The target was an HpaII family restriction endonuclease from Sphingobacteriaceae, possibly a single domain of it.

Target sequence: MYIFVTMLQGLKALYIVIRNGEAICFETNLRAFVRKFEEIEGESRNFDFFYRKFKRERLFKLTLSGKEYTFQKLL

Starting minibinder: SIEELFDRAIELAEEFAEEGADDPDKMEEAGGLFAAIIILYEYIMRMKAEKDADEETIKQYEKAFRQAVREFVRFVES

Every structure and binding outcome here was computed, and none was measured.

The first mutant changed the binder's Ala30 to Phe, Tyr43 to Ile and Ala68 to Met. On the target, Ala30 had grazed Met7, Tyr43 had hydrogen-bonded to Gln72 and leaned on Leu74, and Ala68 had met Phe26. This binder was predicted to underperform the parent sequence, the best design so far. It could not be placed reliably, perhaps because Ile lacked Tyr's ring or Met crowded Phe26.

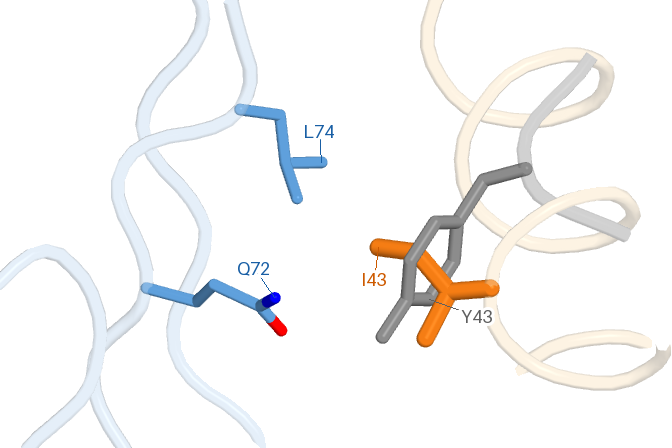
Tyr43 to Ile by target Gln72 and Leu74, with the old side chain gray, the new one orange and target residues blue. In every panel, a dashed line is a polar contact in that particular model; some don't hold up in repeat predictions, and the text doesn't count them.

Mutant 2 changed Phe16 to Asn, Ile39 to Phe, and both Glu71 and Phe72 to Gln. Ile39 had nestled among target Leu11, Leu14, Leu74 and Leu75, Glu71 had formed a salt bridge with target Lys36, and neither Phe had held a steady contact. The variant was expected to fall far short of the parent. Its position was uncertain, though a rigid ring may have fitted poorly among those leucines.

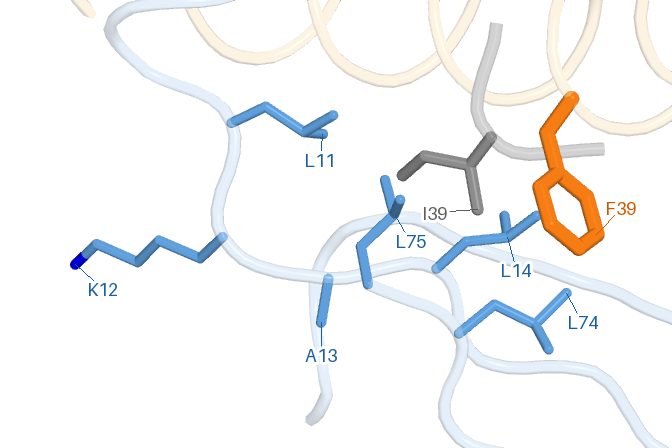
Ile39 to Phe, with target Leu11, Leu14, Leu74 and Leu75.

Mutant 3 changed Leu40 to Tyr and Tyr43 to Leu, in the binder's second helix. Leu40 had rested against target Leu14, and Tyr43 against Leu74 and Gln72. Predicted affinity decreased sharply. No dependable pose emerged; added bulk at 40 or the missing ring at 43 could have been responsible.

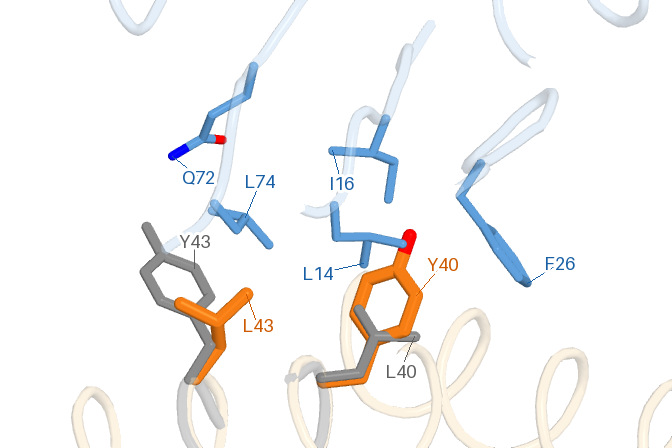
Leu40 to Tyr and Tyr43 to Leu, overlaid on the parent's pose by target Leu14, Gln72 and Leu74.

Mutant 4 changed Ala30 to Phe and Ala64 to Val. Ala30 had skimmed target Met7, and Ala64 target Ile16, Ala23 and Phe26. In the prediction, the pair seemed binding-neutral. Phe30 found no steady partner, while Val64 met target Ala23. Binder Ala36 gained target Leu14, but Ala17 lost target Ile3 and Tyr61 lost target Leu74, so gains and losses may have cancelled.

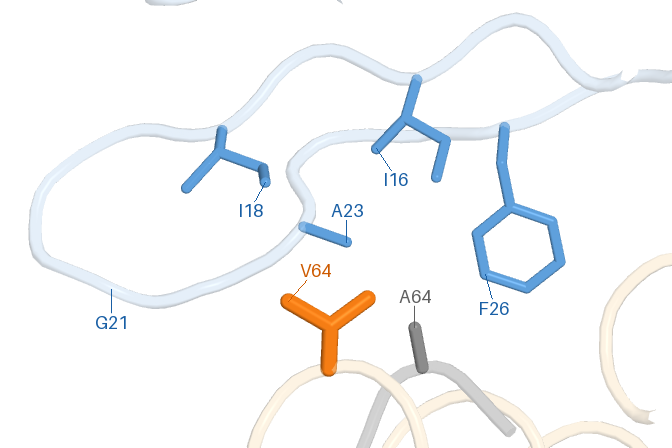
Ala64 to Val, with target Ile16, Ala23 and Phe26.

Mutant 5 changed Ile10 to Met, Ala17 to Arg and Ala36 to Gly. Ile10 had brushed target Phe4, while the alanines had sat against target Ile3 and Phe26, respectively. This binder was predicted to attach far less firmly. Its placement was unresolved. Arg put a charge beside a hydrophobic helix and Gly tends to loosen helices, so either might have hurt.

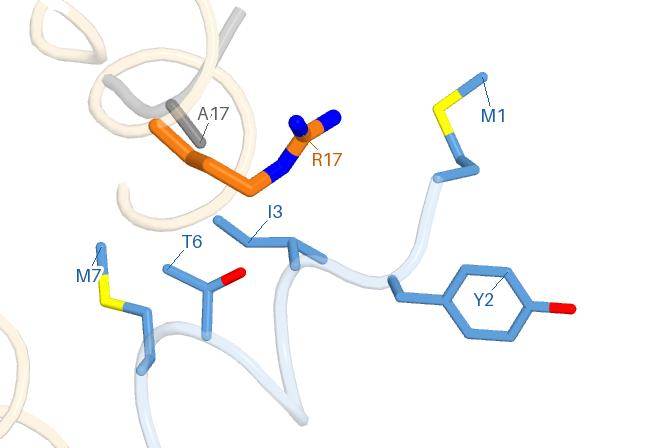
Ala17 to Arg, overlaid on the parent's pose by target Ile3, Thr6 and Met7.

Mutant 6 changed Ala13 to Leu, Ala35 to Lys and Leu40 to Lys. Binder Ala13 had lacked a steady contact, Ala35 had grazed target Leu11 and Thr28, and Leu40 had covered target Leu14. The edits made computed binding much weaker. The pose was unreliable, plausibly because burying lysines against leucines is costly.

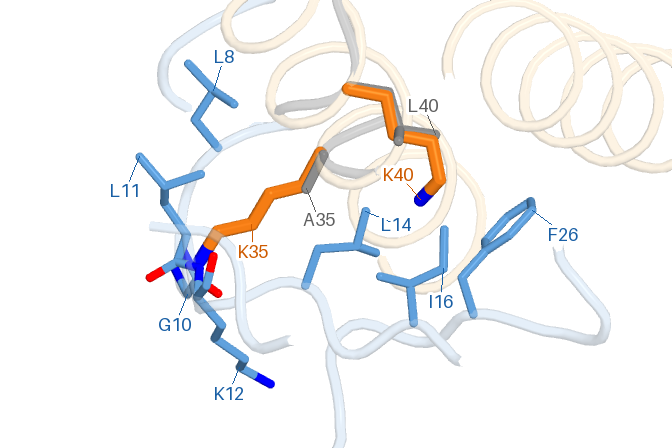
Ala35 to Lys and Leu40 to Lys, overlaid on the parent's pose by target Leu11 and Leu14.

Mutant 7 changed Glu14 to Phe, Ile38 to Met and Leu40 to Ala. On the target, Glu14 had skimmed Phe4, Ile38 had met Leu8, and Leu40 had met Leu14. This binder was predicted to underperform the parent badly. No clear arrangement emerged, but Ala may have been too short to cover Leu14.

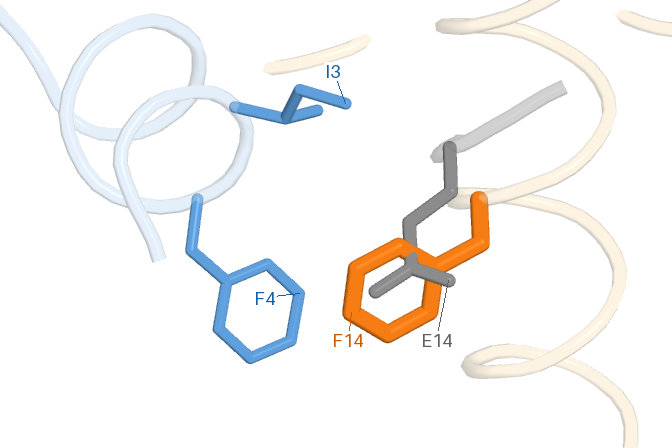
Glu14 to Phe, with target Ile3 and Phe4.

Mutant 8 changed Glu14 to Leu, Ile38 to Lys, Lys63 to Glu and Phe72 to Tyr. Glu14 and Ile38 had lain by target Phe4 and Leu8, Lys63 had paired with target Glu22, and Phe72 had lacked a steady partner. The variant was expected to fall short of the parent. Its pose was doubtful. Possible costs included a charge beside Leu8 and repulsion between Glu63 and Glu22.

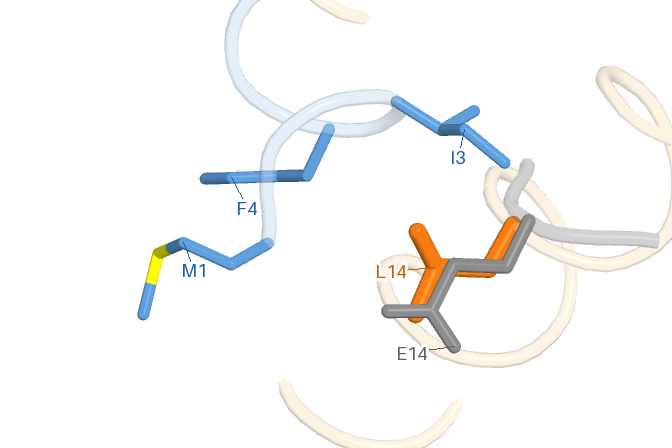
Glu14 to Leu, with target Met1, Ile3 and Phe4.

Mutant 9 changed Leu40 to Asp and Ala64 to Ser. Both had faced the target's strands, Leu40 at Leu14 and Ala64 loosely at Ile16, Ala23 and Phe26. Predicted affinity dropped steeply. The binder could not be positioned with confidence, and this greasy surface probably offered little to polar side chains shedding their water.

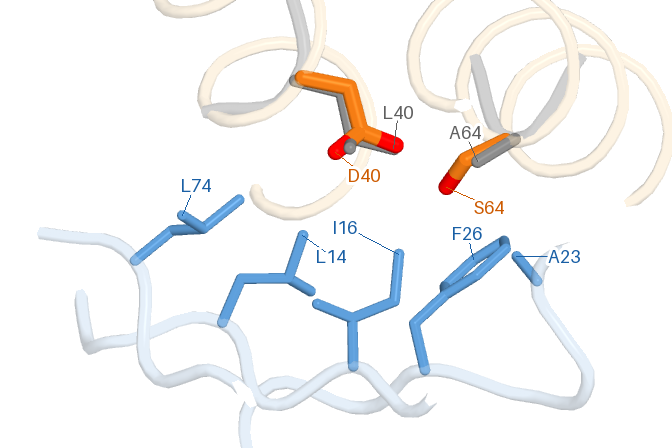
Ala64 to Ser and Leu40 to Asp, overlaid on the parent's pose by target Leu14, Ile16, Ala23 and Phe26.

Mutant 10 changed Tyr43 to Pro and Gln60 to Arg. Tyr43 had engaged target Gln72 and Leu74, and Gln60 had rested on target Gly21. By the prediction, the pair seemed to hurt binding greatly. There was no trustworthy pose, although Pro, lacking a backbone hydrogen-bond donor, may have disrupted the second helix.

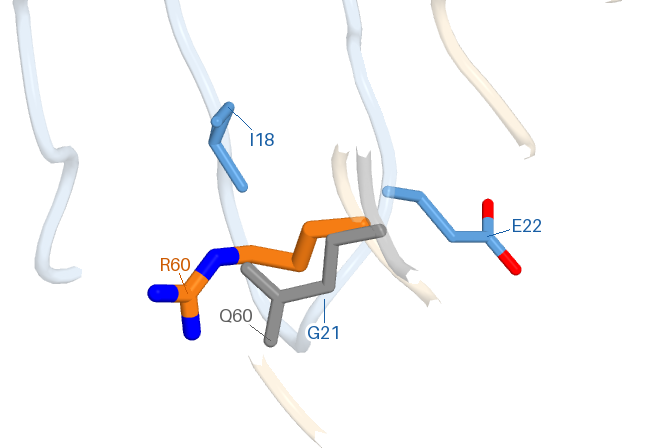
Gln60 to Arg, with target Ile18, Gly21 and Glu22.

Mutant 11 changed Gln60 to Ile and Tyr61 to Phe, in the third helix. Gln60 had touched target Gly21, while Tyr61 had covered target Ile16, Ile18 and Leu74 and hydrogen-bonded to Gln72. This binder was predicted to attach far more firmly, and it became the parent sequence. Ile60 spread across target Ile18, Gly21 and Glu22, and Phe61 kept the hydrophobic contacts without the hydrogen bond. Broader nonpolar burial apparently outweighed losing both that bond and binder Glu71's salt bridge, though the credit could not be divided between the edits.

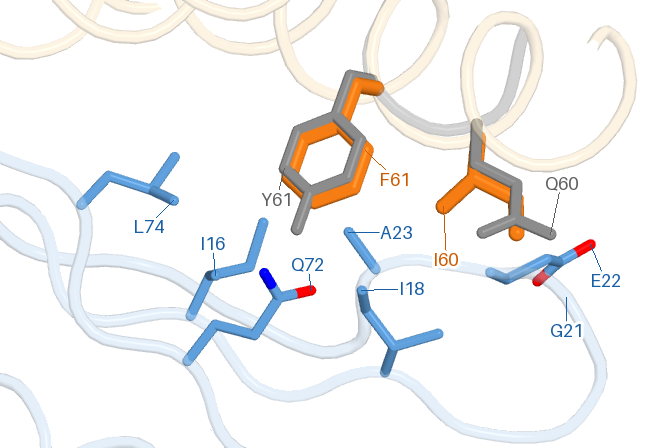
Tyr61 to Phe and Gln60 to Ile, with target Ile16, Ile18, Gly21, Glu22, Gln72 and Leu74.

Mutant 12 changed Met27 to Ala, Gly31 to Leu and Tyr43 to His. Met27 had lain against target Met7, Gly31 had grazed target Met7 and Leu8, and Tyr43 still engaged target Gln72 and Leu74. The edits left computed binding about the same, and were not kept. Leu31 took over Met7 as Ala27 let go, and binder Ala17 lost target Ile3. His43 retained Leu74 without bonding to Gln72, suggesting that a flat ring sufficed there.

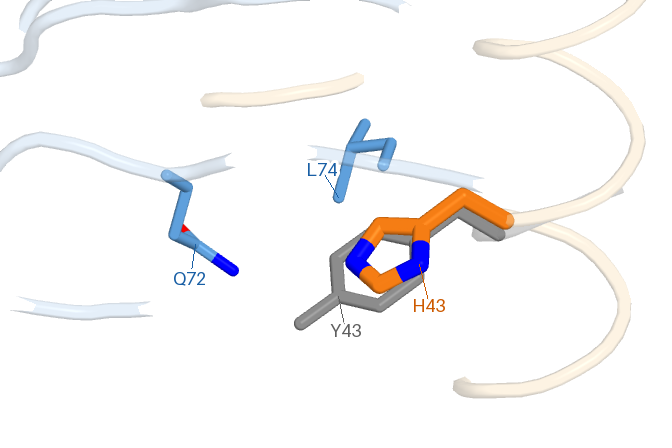
Tyr43 to His, with target Gln72 and Leu74.

Mutant 13 changed Phe16 to Thr, Ile39 to Met and Leu40 to Phe. On the target, Phe16 had brushed Met7, Ile39 had touched Ala13, Leu14, Leu74 and Leu75, and Leu40 had met Leu14. This binder was predicted to underperform the parent. Thr16 held no steady contact, Met39 gained Leu11 but lost Leu74 and Leu75, and Phe40 extended to target Ile16 and Phe26. Binder Ile60 and Ala64 lost target Glu22 and Phe26, respectively, so the bulkier ring may have displaced the third helix.

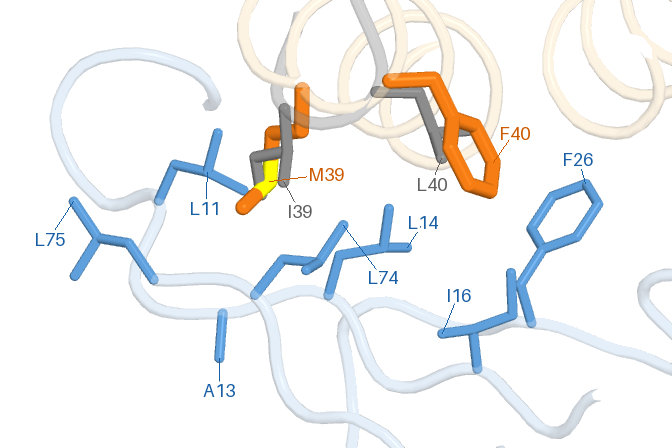
Ile39 to Met and Leu40 to Phe, with target Leu11, Leu14, Ile16, Phe26, Leu74 and Leu75.

Mutant 14 changed Met27 to Ile, Phe34 to Leu, Tyr43 to His and Gln67 to Arg. These had touched, in order, target Met7, Phe4, Gln72 with Leu74, and Phe26. The variant was expected to surpass the parent, and all four edits were carried forward. On the target, Ile27 met Ile3 and Thr6, Leu34 met Leu8, His43 kept Leu74, and Arg67 hydrogen-bonded to the backbone of Ala23 and Ile24. Binder Ala17 and Ile38 also gained target Phe4 and Leu11. Arginine's long reach to backbone carbonyls and a snugger fit against the target's helix may both have helped.

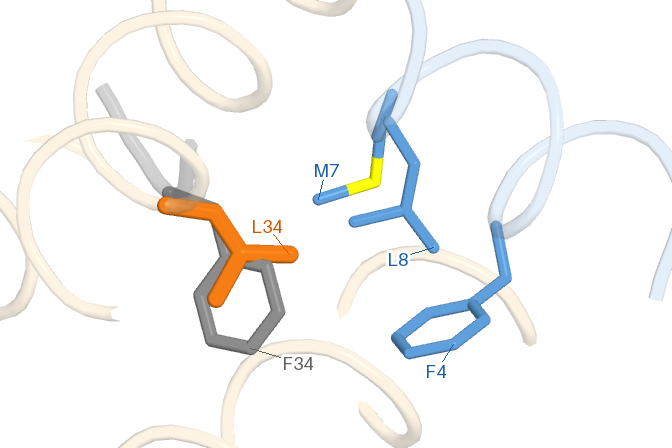
Phe34 to Leu, with target Phe4, Met7 and Leu8.

Mutant 15 changed Ala35 to Met, Ile39 to Val, Arg67 to Asn and Ala68 to Tyr. The alanines had sat against target Gly10 and Leu11, and Phe26, respectively; Ile39 had filled the target's leucine cluster, and Arg67 had held its backbone. Predicted affinity decreased greatly. No pose was convincing. The edits may have crowded the alanine sites while shortening two useful side chains.

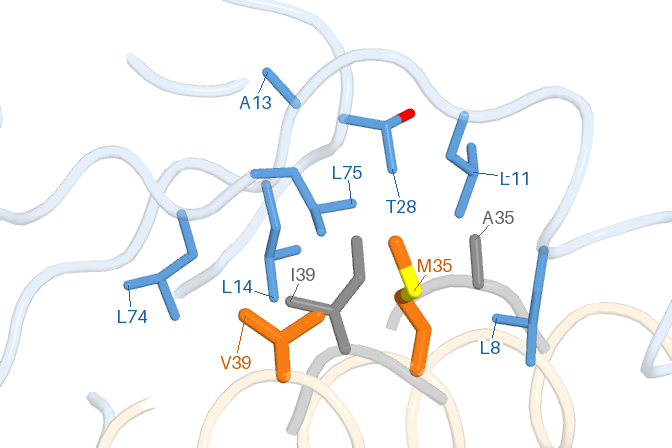
Ile39 to Val and Ala35 to Met, with target Leu11, Leu14, Thr28, Leu74 and Leu75.

Mutant 16 changed Ala13 to Val, Ala30 to Asp and Ala64 to Val. These alanines had touched target Phe4, Met7 (faintly) and Phe26. In the prediction, the set seemed to hurt binding severely. Val13 switched to target Ile3, Asp30 had no steady partner, and Val64 added target Ile16 and Ala23. Binder Phe61 gained target Gln72, but Glu14, Phe16 and Ala17 lost contacts with target Phe4 or Met7. Since mutant 4 had tolerated Val64, Val13 or Asp30 more likely unsettled the first helix.

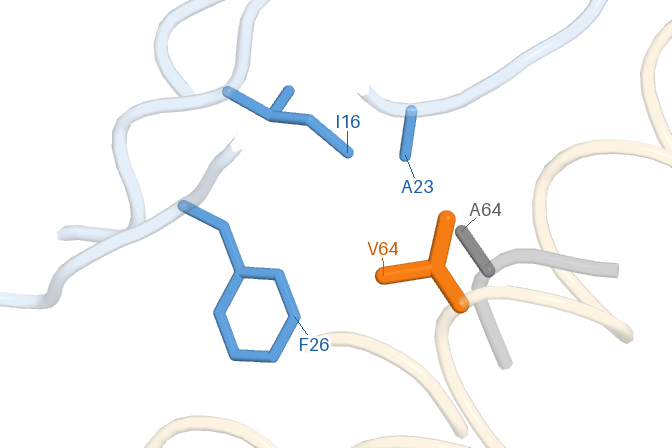
Ala64 to Val, with target Ile16, Ala23 and Phe26.

Mutant 17 changed Phe16 to Glu, Ala30 to Ser, Ala35 to Gly and Phe61 to Tyr. On the target, Phe16 and, faintly, Ala30 had touched Met7, Ala35 had met Gly10 and Leu11, and Phe61 had covered Ile16, Ile18 and Leu74. This binder was predicted to attach much less firmly. Glu16 and Ser30 held no steady contacts, Gly35 only skimmed target Leu11 and Thr28, and binder Glu14 and Ala17 lost target Phe4 and Ile3. Tyr61 regained its hydrogen bond to Gln72, which apparently could not offset the lost packing.

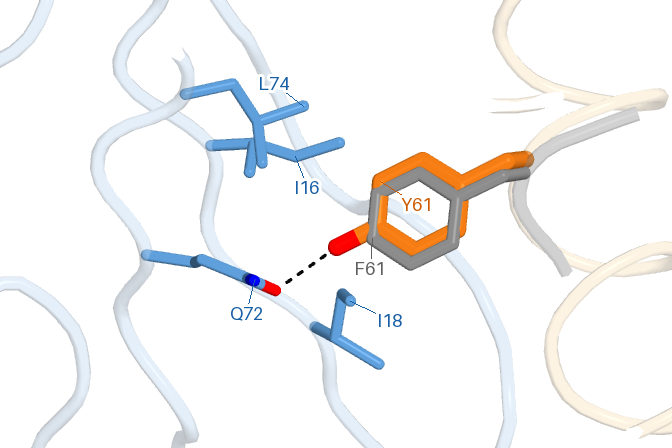
Phe61 to Tyr, with target Ile16, Ile18, Gln72 and Leu74.

Mutant 18 changed Glu29 to Lys, Gly32 to Ser and Glu42 to Ser. Gly32 had grazed target Thr28, and neither glutamate had made steady contact. The edits made computed binding stronger, and were kept. Ser32 hydrogen-bonded to Thr28, a plausible source of the gain. Lys29 and Ser42 found no steady partners, so the contacts did not explain any part they played.

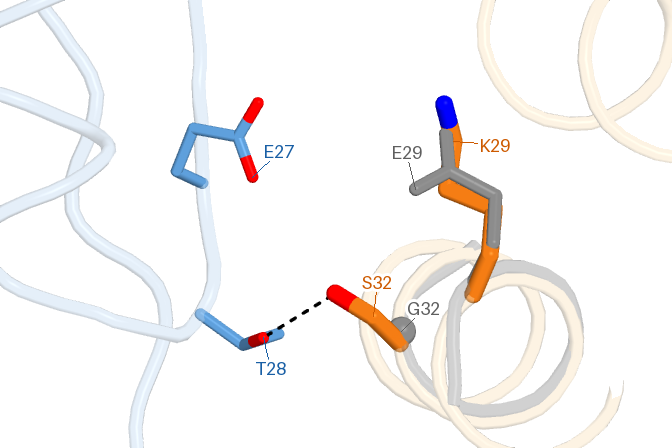
Gly32 to Ser and Glu29 to Lys, with target Glu27 and Thr28.

That mutant, which built on mutants 11 and 14, was the best overall, with a confidently modelled interface and far better predicted binding than the start.

Final minibinder: SIEELFDRAIELAEEFAEEGADDPDKIEKAGSLLAAIIILYSHIMRMKAEKDADEETIKIFEKAFRRAVREFVRFVES

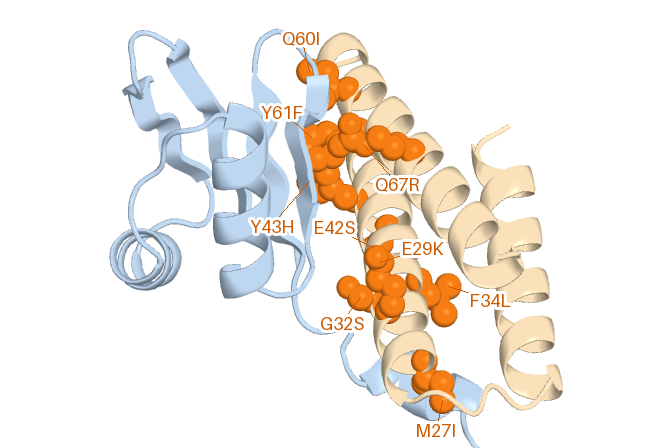
The final complex, with the target pale blue, the binder pale orange and side chains differing from the start as orange spheres.

Because the edits always came in groups, single-position preferences remained inferences. The predictions favored a closely fitted hydrophobic core: binder Ile39 among target Leu11, Leu14, Leu74 and Leu75, Leu40 on Leu14, and Ile60 and Phe61 over the strands around Ile16 and Ile18. A flat ring, Tyr or His, suited position 43 against target Leu74. Binder Phe16, Ile27 and Leu34 covered the target's first helix, while small alanines suited 13, 17 and 35 near that helix and its loop, and 36 and 68 against target Phe26.

Among polar contacts, the predictions favored designs with Ser32 bonding to target Thr28 and Arg67 to the backbone of target Ala23 and Ile24, whereas bonds to target Gln72 and Lys36 looked dispensable. They argued against replacing Ile39 or Leu40, putting charges against the hydrophobic face, crowding the close-fitting alanine sites, or introducing Pro or Gly into the contacting helices.